# A minibinder against a luciferase-like domain

The surface covered by this 84-residue minibinder was a largely hydrophobic stretch of β-sheet, bordered by helices and loops bearing aromatic residues and arginines. It belonged to a luciferase-like domain-containing protein from Pseudomonadota.

Target sequence: MSHYGRHFQFEQILMEPSPCQLGGPPIWLGGRSDAALRRAAQMADGWMSYVVTPDMYRESLDKIEDEYDRSGRVIEQFASAHLLFTRLDKDYETALNTAAESLNIRYNMDFRRAAERYCALGTADQIAQKLQEFYEAGVRYVILGLVGPYEERLDHLAAFADEVLPLVGQ

Starting binder: GIIPLSDRASVVEDDDPDVDLVIVKNIDDDEDVDLRIVGAIFNVDDDGYIQLTLYLLDRKTGEITKTPVIFAESLSDLLKEDDN

Here is the predicted structure of the unmutated complex.
């Protein structure tokens, strides 16, 4: 009996083809647990995180890559994505206070420590540095959730596009 | 519609006030044959779950397709895992 564990995972992948193999839309999975990362490696076309630091992202992506290598899957592309809450403001403390207040209301929980740890907050330079850290951690698609008062959303978007986007990924 | 903000960033307009405004940024252009993410919509349901839909550009055909909702874990449950 050769490589029963590897053979089992290889056969499981073949028996559950991805939508892309069948010409359907790609499947993305999320989650940070080892089981979630294993599922992403075994059956997904992409993985998206949303409450991780850059170091946690790199660690998770390393686990996905190791499991993918063991699976025997062959896909041309795997989308490494991250949902990043962000607030552009005049300084870090103003950004954090506004973001935490908005997220507290949105999710009905105390979000301040999570905002400090996981969000990209502050001046354009501070946000650009955080984005660079995620790029270096392996993120190739960032989905930026602009946080703050609803009535400010279009002004926030315009300022973000004018001040932050020119500093990143040109 | 999808509004370009730069060469590698765009936003999807949505009139639903419960849908958060998001920018999709492609940090790296991985070659000419890829399905490119050109937009996203997300909301948070009453139970605190993030629900995300992507807009994909097939760079060979120019067609844009919308994914099903890709389901994410609850923010509350995920933050509890941080305490491990």
């Amino acid at each position: 009996m050769s490589h029963y564990g590897r053979h089992f995972q290889f056969e499981q992948i073949l028996m559950e083809p991805s939508p892309c193999q069948l010409g359907g839309p790609p499947i993305w999975l999320g989650g940070r647990s080892d089981a979630a990362l294993r599922r992403a490696a075994q059956m997904a076309d992409g993985w998206m995180s949303y409450v991780v630091t850059p170091d946690m992202y790199r660690e998770s992506l390393d686990k996905i890559e190791d499991e993918y290598d063991r699976s025997g899957r062959v896909i041309e592309q795997f989308a490494s994505a991250h949902l990043l809450f962000t607030r552009l403001d005049k300084d870090y403390e103003t950004a954090l206070n506004t973001a935490a207040e908005s997220l507290n209301i949105r999710y009905n929980m105390d979000f301040r420590r999570a905002a400090e740890r996981y969000c990209a907050l502050g001046t354009a330079d501070q946000i650009a540095q955080k984005l660079q850290e995620f790029y270096e951690a392996g993120v190739r698609y960032v989905i930026l959730g602009l946080v703050g008062p609803y009535e400010e959303r279009l002004d926030h978007l315009a300022a973000f596009a004018d001040e932050v986007l020119p500093l990143v990924g040109q | 519609g999808i509004i370009p903000l730069s060469d590698r960033a765009s936003v999807v307009e949505d009139d639903d006030p419960d849908v958060d405004l998001v920018i999709v940024k492609n940090i790296d252009d991985d070659e000419d044959v890829d399905l490119r993410i050109v937009g996203a919509i997300f909301n948070v349901d009453d139970d605190g779950y993030i629900q995300l839909t992507l807009y994909l550009l097939d760079r060979k055909t120019g067609e844009i397709t919308k994914t099903p909702v890709i389901f994410a874990e609850s923010l509350s449950d995920l933050l509890k895992e941080d305490d491990n």

All structures and outcomes described here were computational predictions, and none was measured in a laboratory. Each mutant was made from the best binder so far, called the working design, and compared with it. Swaps came in pairs, so explanations involving either one alone remained inferences.

## The paired strand and adjoining sheet

The first mutant was I23V+A40Y. Binder Ile23 paired its backbone with target Leu144 and nestled among Leu144, Leu146, Leu157 and Phe160, while binder Ala40 lay against target Ile143. The I23V+A40Y form was predicted to grip the target far less tightly than the starting design. It could not be placed reliably on the target, leaving no contacts to interpret. Valine may have underfilled the pocket, or tyrosine may have crowded a space suited to alanine.

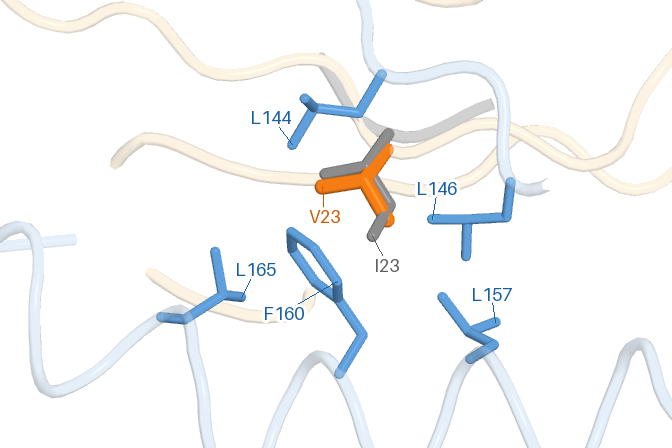
The I23V swap, with the old side chain in gray, the new one in orange, and target Leu144, Leu146, Leu157 and Phe160 in blue. These views use one predicted model apiece and draw its polar contacts as dashes; the text follows the consensus of the predictions, so the two can differ.

K25L+D34P replaced binder Lys25, which touched target Val142 and hydrogen-bonded to the Gly169 backbone, and binder Asp34, which rested against target Gln77. This variant seemed, in the prediction, to bind far more strongly, and it became the working design. Leu25 kept the backbone pairing with target Val142 and reached Leu131, Leu144 and Val168, while Pro34 stayed beside target Gln77. Leucine probably suited these nonpolar neighbours better than a charged lysine, and proline may have stiffened its loop.

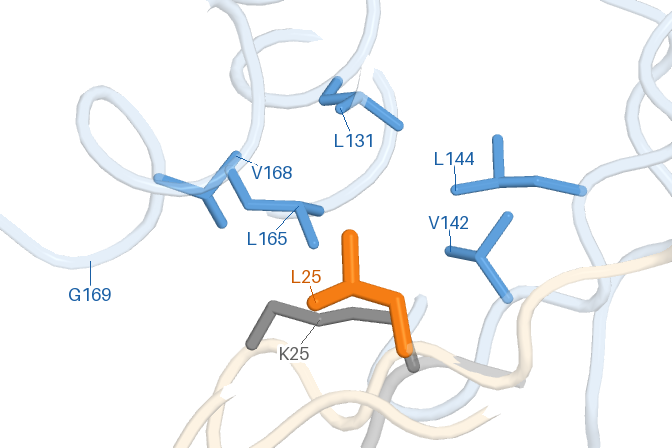
The K25L swap among target Leu131, Val142, Leu144 and Val168.

In L54Y+E73Y, the outgoing Leu54 lay in the binder's sheet against target Trp28 and Met48, and loop residue Glu73 hydrogen-bonded to target Arg32, Ser33 and Tyr50. Predicted binding after these swaps was weaker. Tyr54 hydrogen-bonded to target Trp28 but left Met48, and Tyr73 lost the bonds to target Arg32 and Ser33. The new bond apparently did not repay those losses.

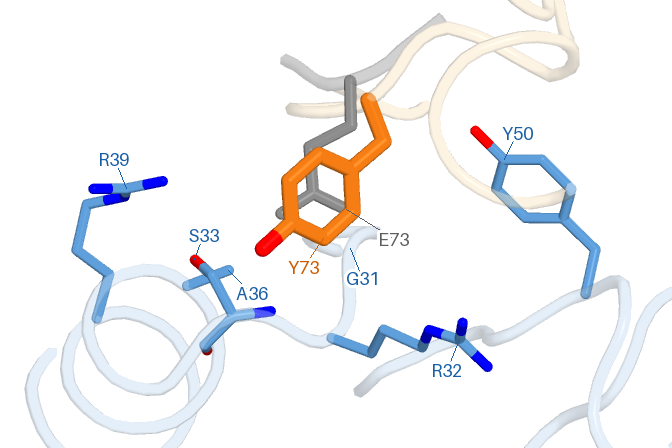
The E73Y swap beside target Gly31, Arg32, Ser33 and Tyr50.

## The helix, loops and sheet face

V69W+E81W altered binder Val69, a loop residue touching target Trp28, Leu29 and Met48, and helical Glu81, which only grazed target Arg32. The doubly substituted form was computed to grip less tightly. Trp69 added target Gly30, and Trp81 lay against target Arg32 and Ser33, but binder Leu54, Thr67 and Glu73 gave up contacts. The bulky rings may have displaced their neighbours.

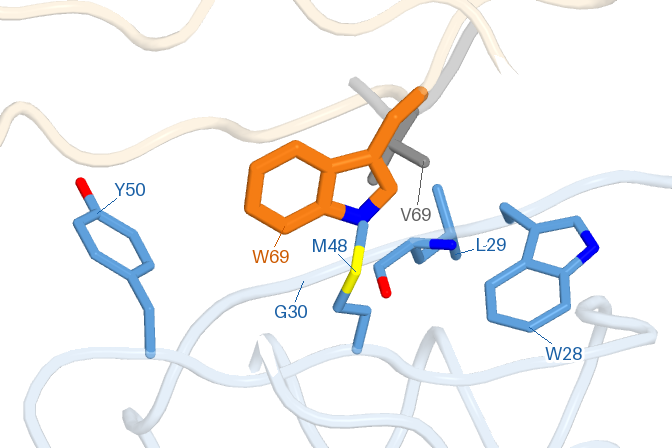
The V69W swap with target Trp28, Leu29, Gly30 and Met48.

The mutant R8Y+L75M changed binder Arg8, in a loop skirting target Gly169, and Leu75, which projected from the helix onto target Tyr50, Tyr107 and Phe111. As modelled, it appeared to bind about as strongly as the working design and was not kept. Tyr8 hydrogen-bonded to the target backbone at Leu165 and Gly169, and Met75 additionally reached target Val51 and Phe85. Leucine perhaps already filled this aromatic patch adequately.

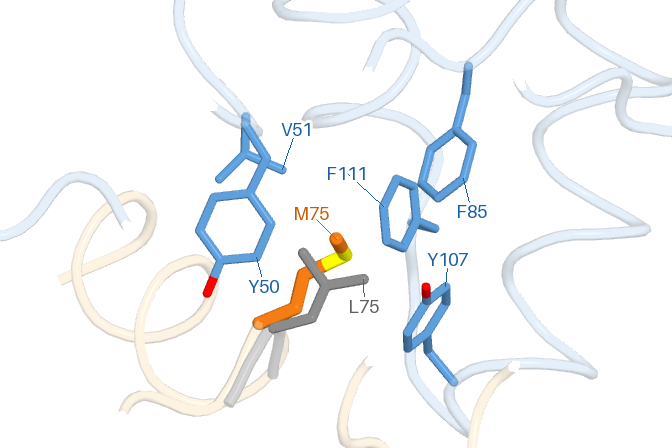
The L75M swap among target Tyr50, Val51, Phe85, Tyr107 and Phe111.

F71L+L78Y involved binder Phe71, a loop residue covering target Gly30, Met48 and Tyr50, and helical Leu78, which met target Arg32, Tyr50 and Val51. Computed binding afterwards was about the same, and the working design stood. Leu71 no longer reached target Met48, whereas Tyr78 kept its neighbours and added a hydrogen bond to the backbone of target Arg32. Either both swaps were tolerated or their effects cancelled.

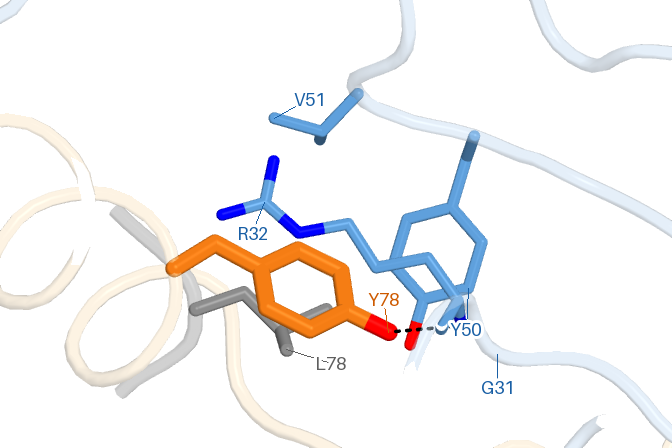
The L78Y swap next to target Arg32, Tyr50 and Val51.

D28E+L78V shortened the same Leu78 and lengthened binder Asp28, a loop residue touching target Tyr135 and Arg140. This form was predicted to hold the target more tightly, and both swaps were carried forward. Glu28 formed a salt bridge with target Arg140 and a hydrogen bond with Tyr135, plausibly because its extra methylene extended the carboxylate's reach. Val78 kept target Arg32 but drew back from Tyr50 and Val51, suggesting that bulk was unnecessary there.

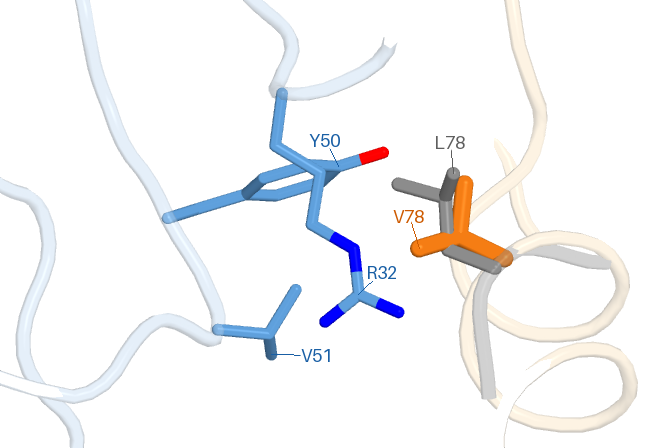
The L78V swap next to target Arg32, Tyr50 and Val51.

D14E+L54F combined a swap at binder Asp14, in a loop with no lasting hold on the target, with another at Leu54, still against target Trp28 and Met48. The variant seemed to match the working design in predicted strength and was set aside. Glu14 remained unengaged, while Phe54 kept both target partners and added Ile143. A ring therefore appeared to fit, hinting that the earlier L54Y+E73Y mutant had suffered from the Tyr54 hydroxyl or from E73Y.

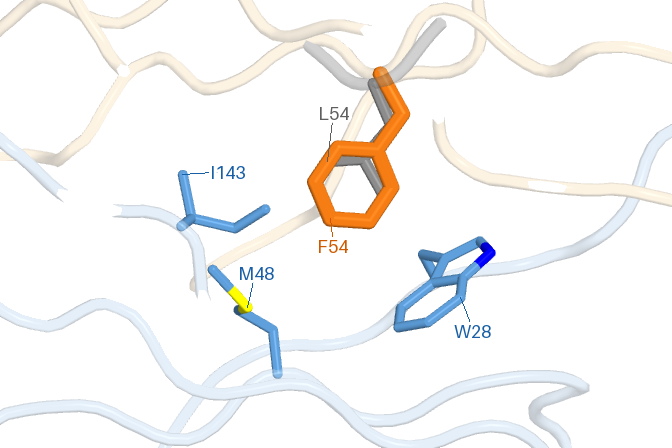
The L54F swap with target Trp28, Met48 and Ile143.

In P68V+D82N, binder Pro68 had merely brushed target Trp28, whereas Asp82, just beyond the helix, had formed a salt bridge with target Arg32 and a hydrogen bond with Tyr118. Modelled binding after the change was weaker. Val68 stayed peripheral. Asn82 hydrogen-bonded to target Arg32, Val51, Arg117 and Tyr118, but the salt bridge was gone. Beside two arginines, a neutral amide was probably a poor substitute for a negative charge.

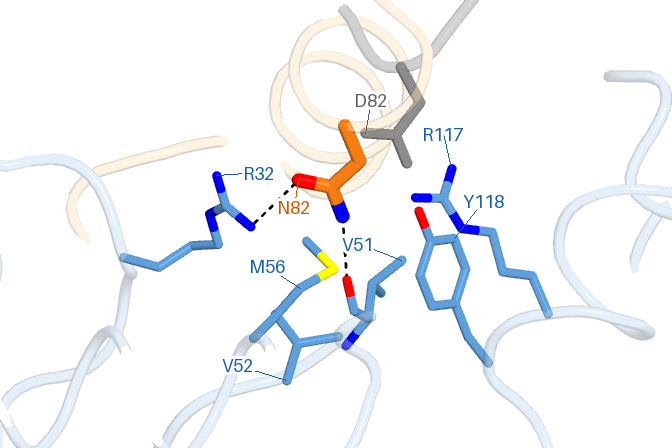
The D82N swap among target Arg32, Val51, Arg117 and Tyr118.

F71Q+L79Y replaced binder Phe71, then spanning target Gly30, Gly31, Met48 and Tyr50, and helical Leu79, enclosed by target Val51, Met109, Phe111, Ala114 and Tyr118. The resulting form was predicted to grip far less tightly. Gln71 found no stable partner, and Tyr79 lost target Met109 and Tyr118. Since leucine had seemed acceptable at binder position 71, losing hydrophobic character probably mattered more than losing the ring. Tyrosine may also have fitted its pocket poorly.

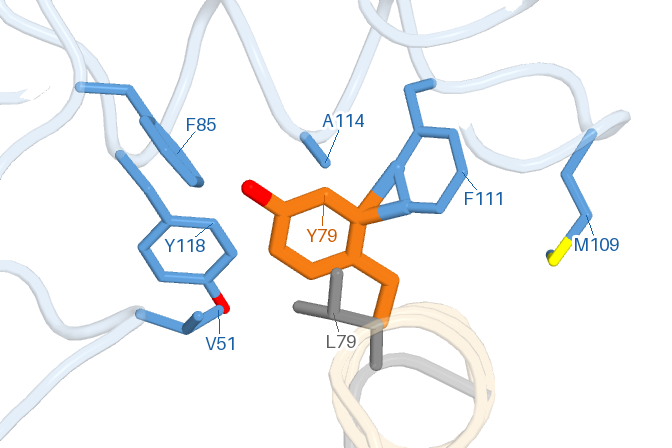
The L79Y swap among target Val51, Met109, Phe111, Ala114 and Tyr118.

## The central strands and the polar rim

R8N+L25K changed binder Arg8, on the fringe of target Val168 and Gly169, and restored lysine in place of Leu25, which then touched target Leu144, Leu165 and Val168. By computation, the variant appeared to bind less strongly than the working design. Asn8 scarcely reached the target, and Lys25 regained its bond to target Gly169 but abandoned Leu144 and Leu165. This supported a hydrophobic preference at binder position 25.

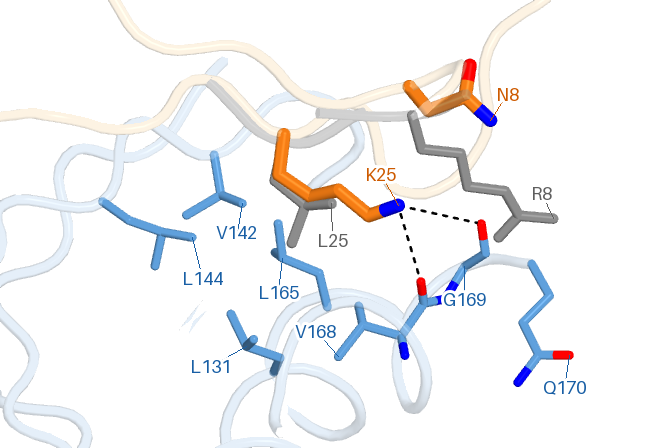
The L25K and R8N swaps with target Val142, Leu144, Leu165, Val168, Gly169 and Gln170.

D20E+V33E affected two binder loop residues: Asp20, salt-bridged to target Arg106, and Val33, resting on target His7. Predicted binding was essentially unchanged, and neither swap was retained. Glu20 preserved the bridge, while Glu33 shifted to target Tyr141. Either acid apparently served at binder position 20.

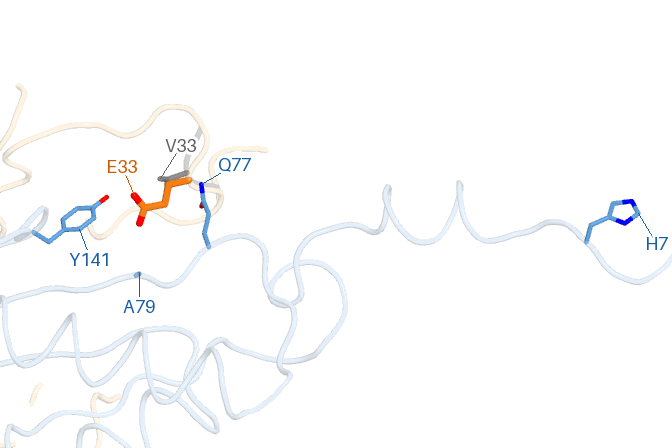
The V33E swap near target His7, Gln77 and Tyr141.

In F42M+A72E, the outgoing Phe42 extended from the binder's sheet onto target Leu83 and Phe85, and loop residue Ala72 hardly reached target Arg39. This form was computed to grip more tightly and became the working design. Glu72 made a salt bridge with target Arg39, a plausible source of the gain. Met42 kept the same partners, and its flexibility may have helped binder Ile50 and Leu75 settle against target Tyr107 and Phe85, respectively.

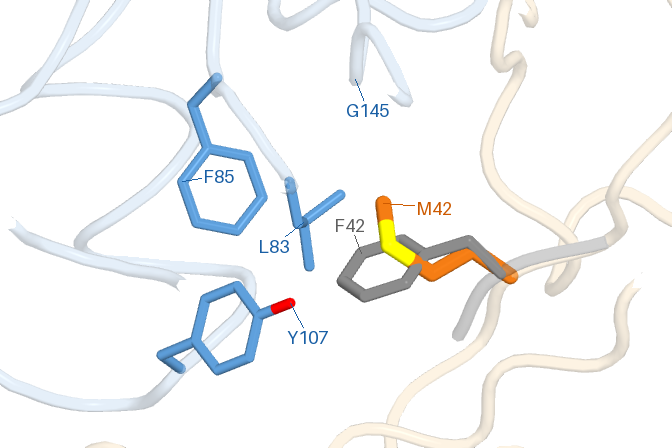
The F42M swap with target Leu83, Phe85, Tyr107 and Gly145.

Both swaps in V22I+L25Q lay on the binder's paired strand, where Val22 touched target Leu144 and Leu25 touched target Leu144 and Val168. The modelled variant seemed to bind less strongly than the working design. Ile22 added target Ile143, but Gln25 lost target Leu144 despite keeping the backbone pairing. Glutamine thus resembled lysine, suggesting that even an uncharged polar group was unwelcome there.

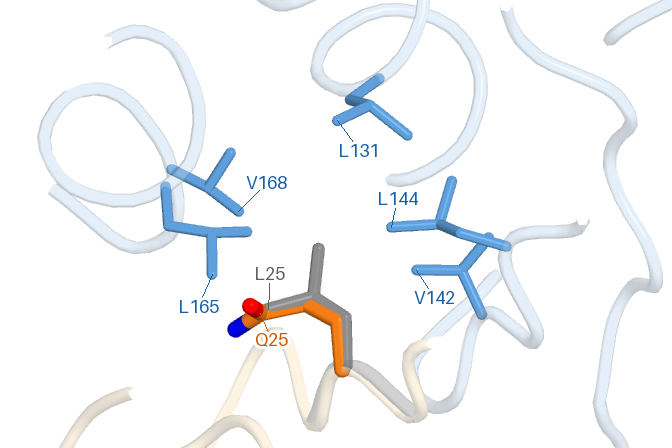
The L25Q swap among target Val142, Leu144 and Val168.

V22L+E28Y again replaced binder Val22, beside target Leu144, together with Glu28, which bonded to target Tyr135 and Arg140. Binding after this pair was predicted to be weaker. Leu22 moved to target Ile143, and neighbouring binder Leu21 lost its packing against target Leu146. Tyr28 leaned on target Arg140 without the salt bridge or hydrogen bond. Both the missing charge and disturbed strand packing could have contributed.

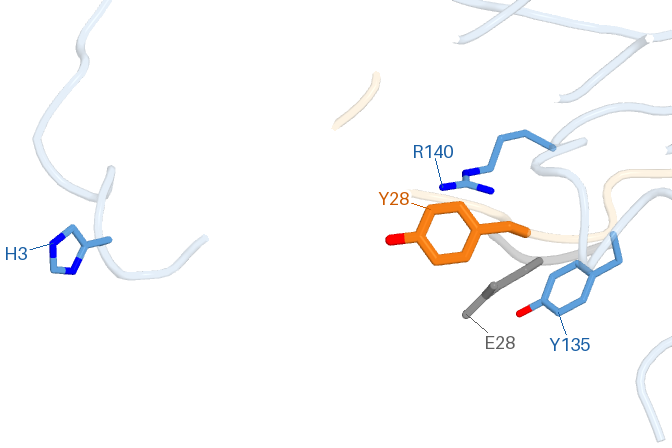
The E28Y swap beside target His3, Tyr135 and Arg140.

## The interface as a whole

The best design carried K25L+D28E+D34P+F42M+A72E+L78V. It was predicted to bind far more strongly than the starting binder, with a confidently modelled interface.

Final binder: GIIPLSDRASVVEDDDPDVDLVIVLNIEDDEDVPLRIVGAIMNVDDDGYIQLTLYLLDRKTGEITKTPVIFEESLSDVLKEDDN

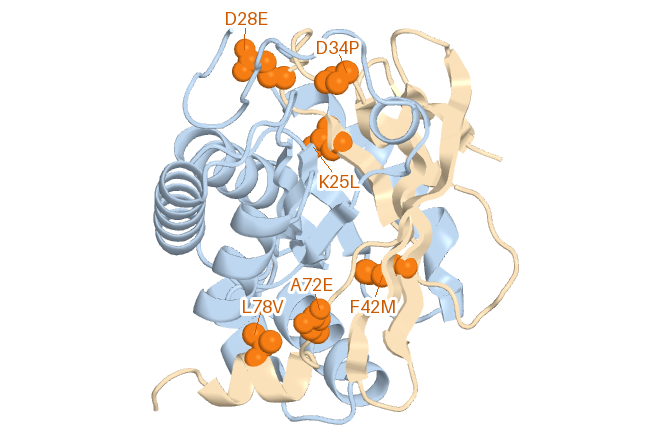
The final complex, with the target in pale blue, the binder in pale orange and side chains differing from the start as orange spheres.

The predictions favored a binder whose residues 21 to 27 paired with the target backbone from Arg140 to Leu146, with Ile23 and Leu25 filling the hydrophobic space alongside. Nonpolar side chains at binder positions 42, 54, 69 and 71 covered the target's sheet, while Leu75 and Leu79 seated the helix, and valine sufficed at 78. Around this core, they favored acids at binder positions 20, 28, 72 and 82, facing target Arg106, Arg140, Arg39 and the Arg32/Arg117 pair, respectively.

Within the limits of paired swaps, the predictions disfavored polar residues at binder positions 25 and 71, loss of charge at 28, 73 or 82, a shorter side chain at 23, and added bulk at 22, 40, 69, 79 or 81. Extra contacts alone often brought no predicted benefit, and the gains accompanied swaps that matched hydrophobic side chains to hydrophobic pockets and acids to arginines.